# Mutations in a minibinder against a Thermosulfurimonas nucleotidyltransferase domain-containing protein

The target was a nucleotidyltransferase domain-containing protein from Thermosulfurimonas.

Target sequence: MVAPREIQNVEDLREFLRRFVLGRRVRIYLFGSRARGDSTETSDVDLALEGPPEEVRRLLVELSEICEESCLPQKVDLVDLNLVEESFRQRVRKEGILWAP

Starting binder sequence: EEERREEFRERFLGMDDDEFREFISRYRPLFKFMPQVLAEAEPSESDEETLERFKERLAEKYGDEISELLEGASYDDLKILYNRYYIYKLEYS

Predicted starting complex, target first:
Amino acid sequence: MVAPREIQNVEDLREFLRRFVLGRRVRIYLFGSRARGDSTETSDVDLALEGPPEEVRRLLVELSEICEESCLPQKVDLVDLNLVEESFRQRVRKEGILWAP
Amino acid sequence: EEERREEFRERFLGMDDDEFREFISRYRPLFKFMPQVLAEAEPSESDEETLERFKERLAEKYGDEISELLEGASYDDLKILYNRYYIYKLEYS
């Protein structure tokens, strides 16, 4: 168990996400500048969620609340891959970095 | 109405890349908040109901200026705008 205030940096977030998806059929990909390698310390953390639609929706609501309550200085953007065009999903799978599990 | 929908399309769907980047920067909550609101939707909620609930949630959390940007938009217009945003984030964020 990790309290939201214990999430203070990007690595804390990644570790939290790995534990958070245990036992769920959800994958989380990092994409955007941090996945491309051209990010700065202040760049957003762009995360795409893939899995059964109901599990992704519930996880997205939970994560939105956790990130808002956290001590992360960066903004976290969450994308439900079930709601985007297939071309975007394929690019995330190809160009993104699997962060969780 | 159709005239208000055309005004929305001209203003917001016709932006060039520089204009769109500035639009994202100015109205970031519009783009960040949609996935959360969609994730909270009940299965019986229609697209029109979802759009109206999104406007209400935007006004409640971020004020009327942002929610009023969506006057004249259809749900399909909003989706077009969001797809452009996601492609931008993938390529340029």
């Amino acid at each position: 168990m990790v309290a939201p205030r214990e999430i203070q940096n990007v690595e804390d977030l990644r570790e939290f996400l790995r534990r958070f998806v245990l036992g769920r059929r959800v994958r989380i990909y990092l994409f955007g500048s941090r996945a491309r390698g051209d990010s700065t310390e202040t760049s957003d953390v762009d995360l795409a969620l893939e899995g059964p639609p109901e599990e992704v929706r519930r996880l997205l609501v939970e994560l939105s609340e956790i990130c808002e309550e956290s001590c992360l200085p960066q903004k976290v953007d969450l994308v439900d891959l079930n709601l985007v065009e297939e071309s975007f999903r394929q690019r995330v799978r190809k160009e993104g970095i699997l962060w969780a599990p | 109405e159709e005239e208000r929908r055309e005004e929305f399309r001209e203003r917001f769907l016709g932006m060039d890349d520089d204009e769109f980047r500035e639009f994202i920067s100015r109205y970031r909550p519009l783009f960040k908040f949609m996935p959360q609101v969609l994730a909270e939707a009940e299965p019986s909620e229609s697209d029109e109901e979802t759009l109206e609930r999104f406007k209400e949630r935007l006004a409640e959390k971020y004020g009327d200026e942002i929610s009023e940007l969506l006057e004249g938009a259809s749900y399909d217009d909003l989706k077009i705008l969001y797809n452009r945003y996601y492609i931008y984030k993938l390529e340029y964020s």

All structures and outcomes described here were computational predictions, and none was confirmed by experiment.

## 1. p.Pro35Val

The mutation p.Pro35Val, in binder helix 3, ranked worse than the starting design and was discarded. Both proline and valine rested against target Leu60, so the contacts did not explain the loss.

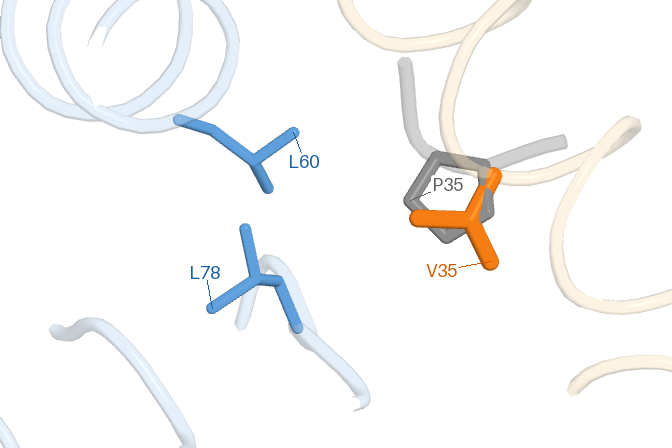
Binder p.Pro35Val with target Leu60 and Leu78, showing the old side chain in gray, the new one in orange and target residues in blue. Here and below, any dashes link polar atoms that lie close in one sampled model; the text counts only contacts that most of the models share.

## 2. p.Gln36Arg

With p.Gln36Arg, also in helix 3, the binder was predicted to bind more tightly, and this mutant became the best design so far. Glutamine had simply lain against target Ser64. Arginine kept that contact, hydrogen-bonded to the serine and formed salt bridges with target Glu65 and Glu68. Its long, positively charged side chain probably suited this acidic face of the target helix.

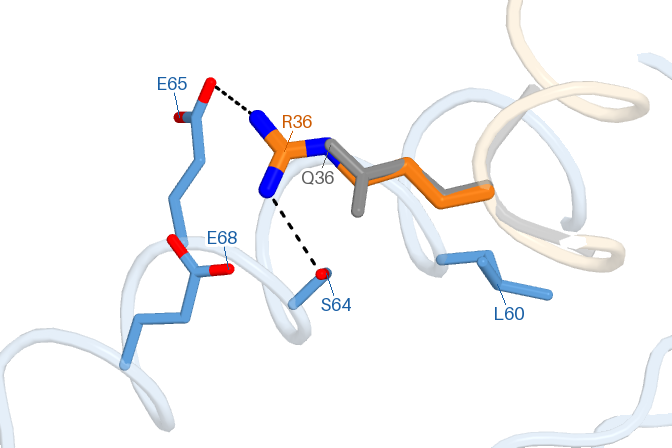
Binder p.Gln36Arg with target Leu60, Ser64, Glu65 and Glu68.

## 3. p.Ala41Leu

The loop mutant p.Ala41Leu scored below the best design so far. Like alanine, leucine only grazed target Arg57. Elsewhere, binder Lys32 lost its salt bridge to target Asp44, which may have outweighed new contacts made by binder Arg28 and Tyr86.

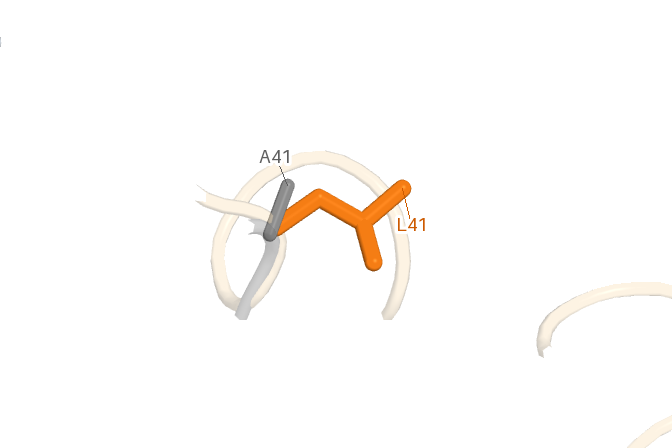
Binder p.Ala41Leu, with no target residue close enough to draw.

## 4. p.Arg36His and p.Ser93Leu

Combining p.Arg36His with the C-terminal p.Ser93Leu made the modelled interaction far weaker. Histidine, shorter than arginine and mostly neutral, kept the hydrogen bond to target Ser64 but lost the salt bridges to Glu65 and Glu68. Binder residue 93 also lost its backbone hydrogen bond with target Ser33. Either mutation could have contributed.

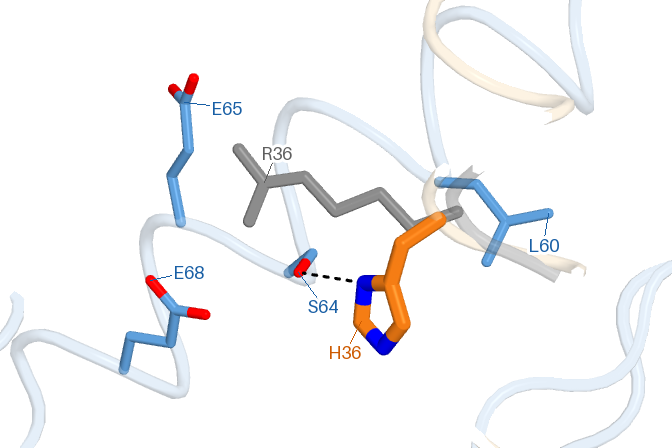
Binder p.Arg36His with target Leu60, Ser64, Glu65 and Glu68.

## 5. p.Asn83Tyr

In helix 6, p.Asn83Tyr left the ranking about the same and was not retained. Tyrosine preserved the contact with target Glu85 and added a hydrogen bond to target Ser87, without evident benefit.

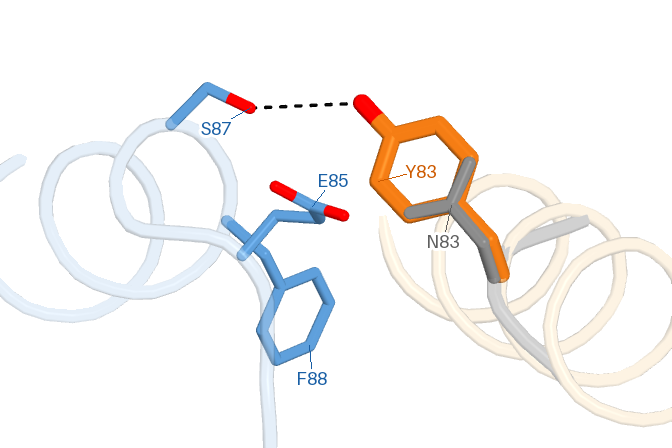
Binder p.Asn83Tyr with target Glu85, Ser87 and Phe88.

## 6. p.Asn83His

The p.Asn83His mutant scored roughly level with the best design so far, so asparagine stayed. Histidine leaned on target Glu85 much as asparagine had.

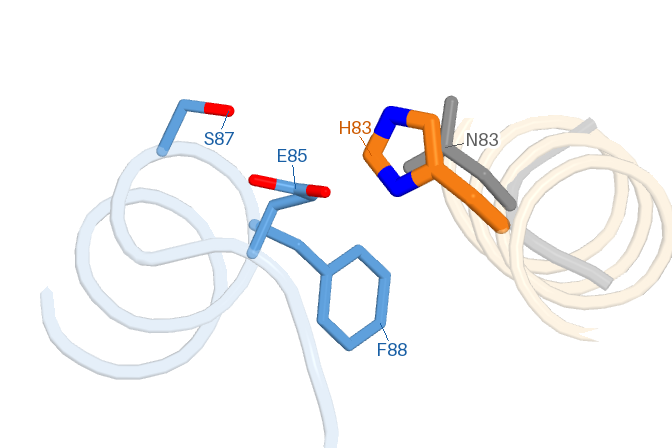
Binder p.Asn83His with target Glu85, Ser87 and Phe88.

## 7. p.Tyr86Phe

The helix 6 mutation p.Tyr86Phe strengthened the modelled interaction and was carried forward with p.Gln36Arg. Tyrosine had contacted target Val79, Val84 and Phe88, whereas phenylalanine sat against Phe31, Val79 and Val84. Removing the hydroxyl plausibly suited this hydrophobic patch, where a polar group is costly to bury. Nearby, binder Tyr82 gained contact with target Val79, and binder Asn83 hydrogen-bonded to the backbone of target Leu83, although some other contacts were lost.

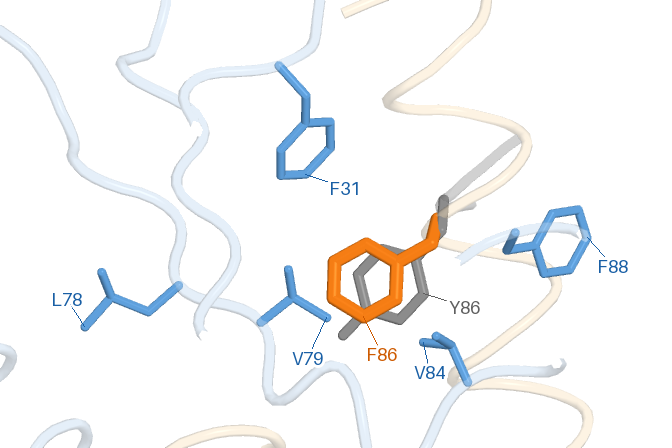
Binder p.Tyr86Phe with target Phe31, Leu78, Val79, Val84 and Phe88.

## 8. p.Glu91Asp

Shortening an acidic side chain in helix 6 through p.Glu91Asp made little difference to predicted binding, and glutamate was kept. Both residues formed a salt bridge with target Arg91, suggesting that the pairing tolerated either length.

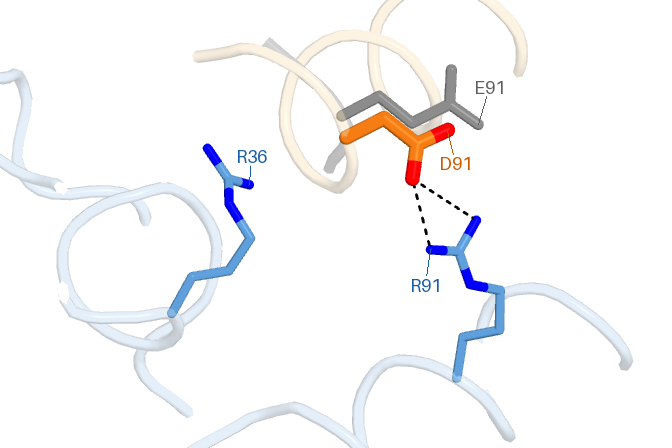
Binder p.Glu91Asp with target Arg36 and Arg91.

## 9. p.Glu1Ser and p.Glu48Ala

The mutant carrying p.Glu1Ser at the N-terminus and p.Glu48Ala in helix 4 ranked better and became the best design so far. Neither position had a persistent target contact before or after, so direct contacts offered no explanation. Binder Pro35 and Tyr85 gained packing against target Leu78 and Asp77, respectively, but the improvement could not be assigned to either mutation.

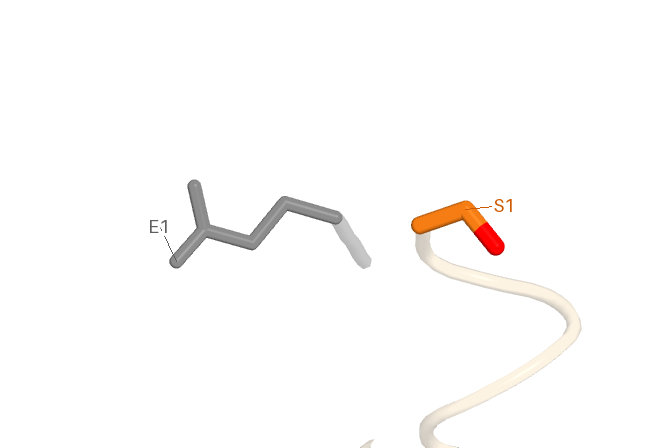
Binder p.Glu1Ser, with no target residue close enough to draw.

## 10. p.Glu40Asp and p.Lys89Leu

With p.Glu40Asp in helix 3 and p.Lys89Leu in helix 6, the binder was predicted to bind far more weakly. Lysine had formed salt bridges with target Asp44, Asp46 and Asp77. Leucine still touched target Phe31 and Asp77 but offered the acidic cluster no countercharge. That was a plausible cause, although the shorter binder Asp40 also lost most of the contact with target Val61.

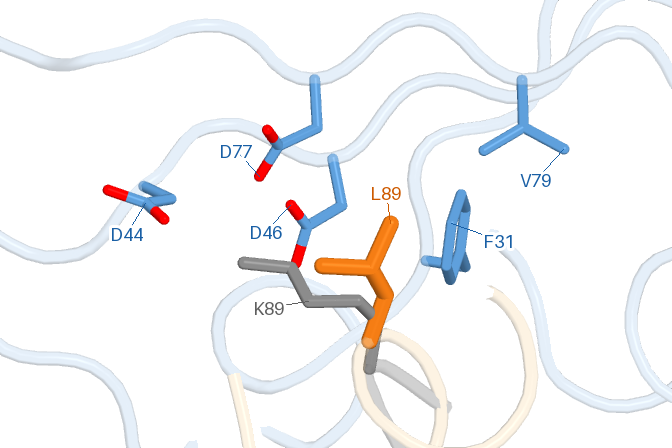
Binder p.Lys89Leu with target Phe31, Asp44, Asp46, Asp77 and Val79.

## 11. p.Tyr92His

At the end of helix 6, p.Tyr92His scored far below the best design so far. Both rings only brushed target Arg36, which did not explain so large a drop. Binder Tyr82 lost contact with target Val79 and Val84, hinting that the tyrosine at position 92 had helped to seat the helix.

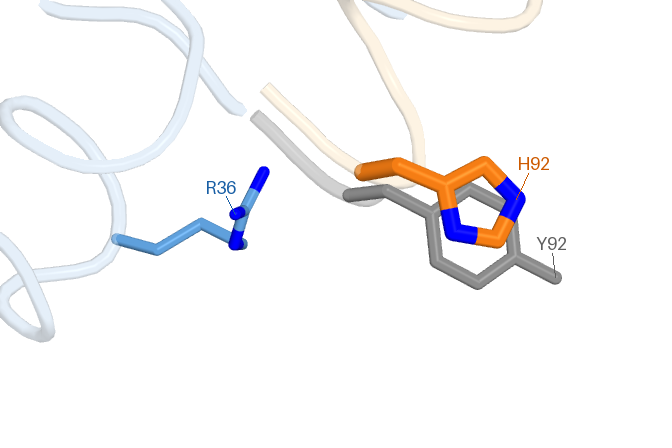
Binder p.Tyr92His with target Arg36.

## 12. p.Lys89Tyr

The modelled interaction got weaker with p.Lys89Tyr. The salt bridges to target Asp44, Asp46 and Asp77 disappeared, as did the contact with Phe31, and a backbone hydrogen bond to target Arg36 gave way to a glancing contact. A bulky, neutral ring was apparently a poor substitute for a positive charge among these carboxylates.

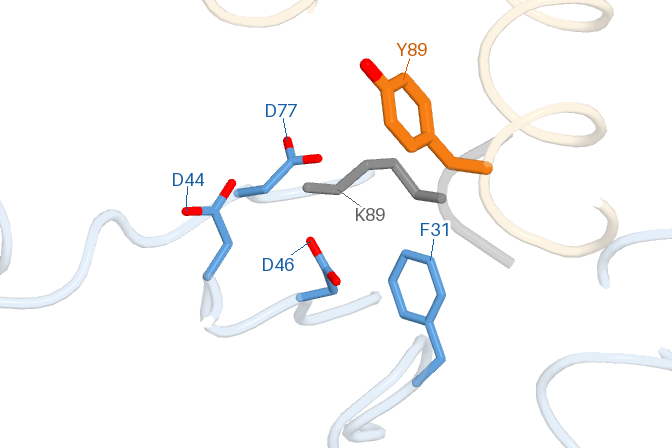
Binder p.Lys89Tyr with target Phe31, Asp44, Asp46 and Asp77.

## 13. p.Asn83Phe

The p.Asn83Phe mutant ranked worse. By this stage, the asparagine hydrogen-bonded to the backbone of target Leu83 and Glu85. Phenylalanine, whose side chain cannot do so, settled against target Val84 and Phe88. Tyrosine and histidine may have been tolerated earlier because that design did not yet have these bonds to lose.

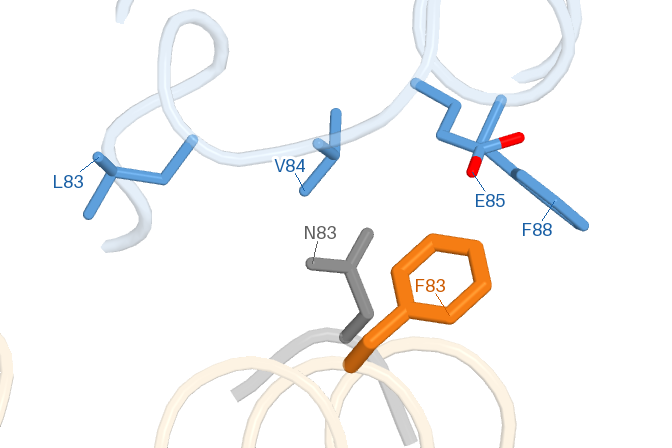
Binder p.Asn83Phe with target Leu83, Val84, Glu85 and Phe88.

## 14. p.Tyr92His and p.Ser93Gly

Together, p.Tyr92His and p.Ser93Gly greatly weakened predicted binding. Histidine again made only marginal contact with target Arg36, while glycine lost the backbone hydrogen bonds that serine had made with target Ser33 and Arg36. Because p.Tyr92His alone had caused a large drop, the cost of glycine remained uncertain.

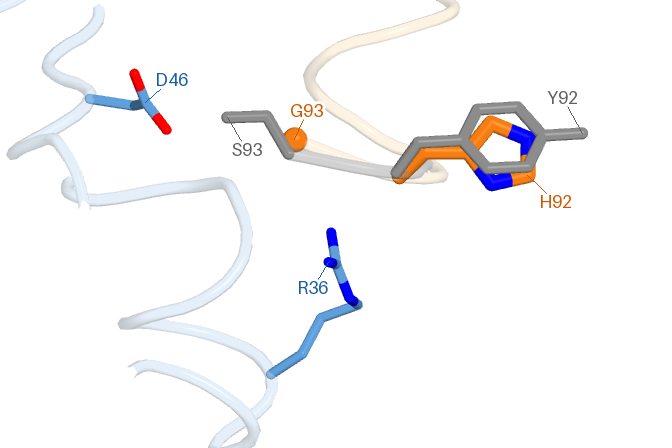
Binder p.Tyr92His and p.Ser93Gly with target Arg36 and Asp46.

## 15. p.Glu40Pro

Introducing p.Glu40Pro gave a mutant that ranked far worse. Glutamate had rested on target Val61, whereas proline merely skimmed target Arg57. Binder Lys32 and Pro35 also lost their contacts with target Asp77 and Leu60, respectively. Proline lacks a backbone amide hydrogen and may have distorted helix 3.

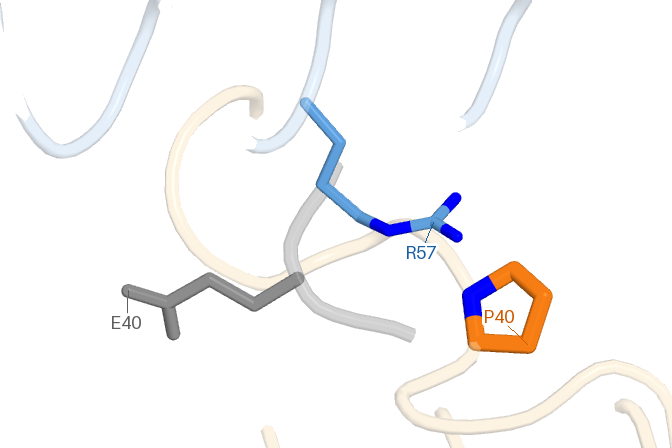
Binder p.Glu40Pro with target Arg57, the old binder superimposed on the new pose.

## 16. p.Arg28Asn

Predicted binding was essentially unchanged by p.Arg28Asn in helix 3, which was not adopted. Arginine had only just reached target Asp44 in the best design so far, and asparagine made no lasting contact, so there was probably little to lose.

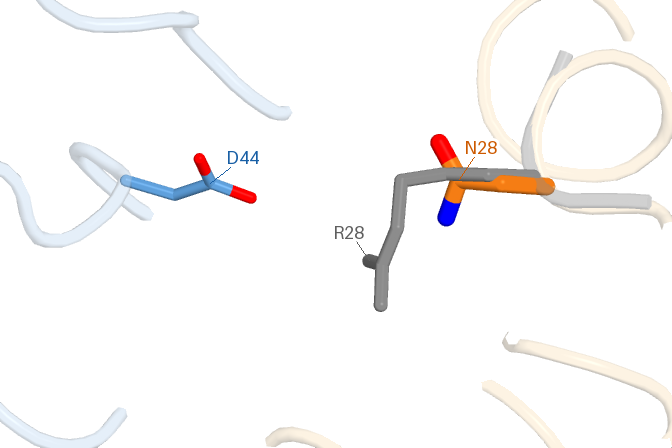
Binder p.Arg28Asn with target Asp44.

## 17. p.Glu40Gln and p.Lys89Arg

The pair p.Glu40Gln and p.Lys89Arg scored far below the best design so far. Glutamine retained the contact with target Val61. Arginine kept the salt bridges to the aspartate cluster but lost the contacts with target Phe31 and Arg36, while binder Lys32 lost its bridges to target Asp44 and Asp77. The larger arginine may have crowded this site, though neither mutation was tested alone.

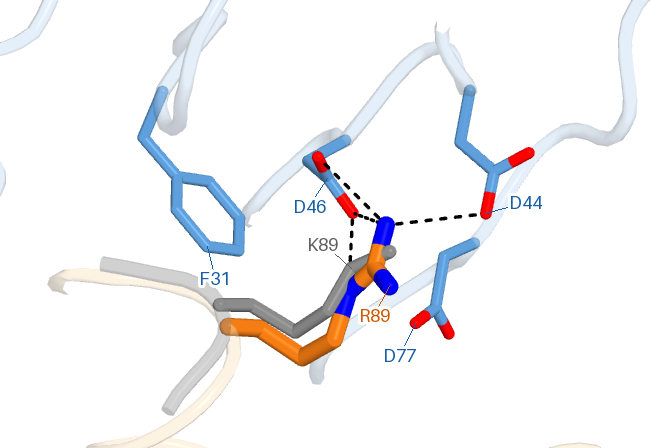
Binder p.Lys89Arg with target Phe31, Asp44, Asp46 and Asp77.

## 18. p.Pro35Leu

The modelled interaction became far weaker with p.Pro35Leu. Proline had nestled against target Leu60 and Leu78, but leucine scarcely reached target Leu78 and Leu83, and neighbouring binder Arg36 lost packing against target Ser64 and Glu65. Since valine had also ranked worse, proline's compact shape or backbone constraint probably mattered more than hydrophobicity.

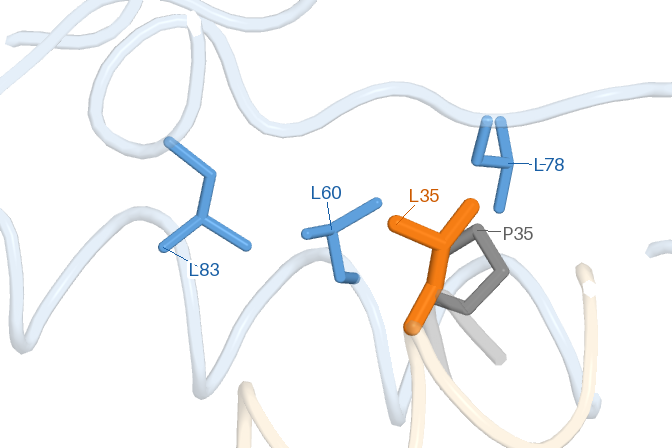
Binder p.Pro35Leu with target Leu60, Leu78 and Leu83.

## The final design and the target's preferences

The best design overall was mutant 9, carrying p.Glu1Ser, p.Gln36Arg, p.Glu48Ala and p.Tyr86Phe. It ranked far better than the starting design, and its interface was predicted with confidence.

Final binder sequence: SEERREEFRERFLGMDDDEFREFISRYRPLFKFMPRVLAEAEPSESDAETLERFKERLAEKYGDEISELLEGASYDDLKILYNRYFIYKLEYS

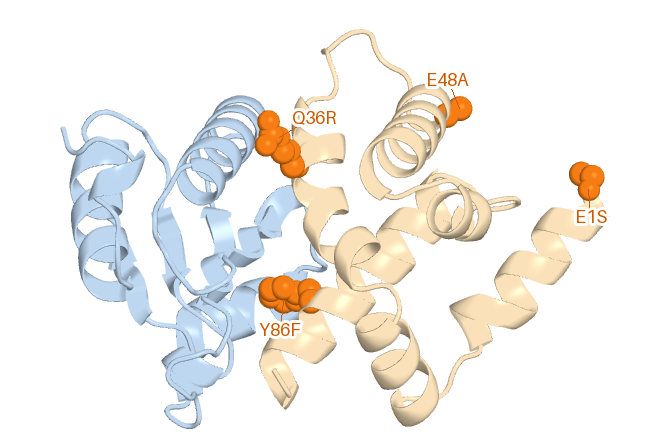
The final complex, with the target in pale blue, the binder in pale orange and side chains that differ from the start as orange spheres.

The predictions favored an interface carried by binder helices 3 and 6, with positive side chains facing the target's acidic patches. Binder Arg36 paired with target Glu65 and Glu68, while binder Lys89, supported by Lys32, engaged the cluster of target Asp44, Asp46 and Asp77. The hydrophobic surfaces were best served by a compact proline at binder position 35, against target Leu60 and Leu78, and by phenylalanine at position 86, among target Phe31, Val79, Val84 and Phe88.

The predictions also favored keeping the binder's hydrogen-bonding Asn83 and its Tyr92, despite the latter's scant target contact, and accepted either acidic residue at position 91. They argued against a neutral side chain at binder position 89, valine or leucine at 35, leucine at 41 and proline at 40.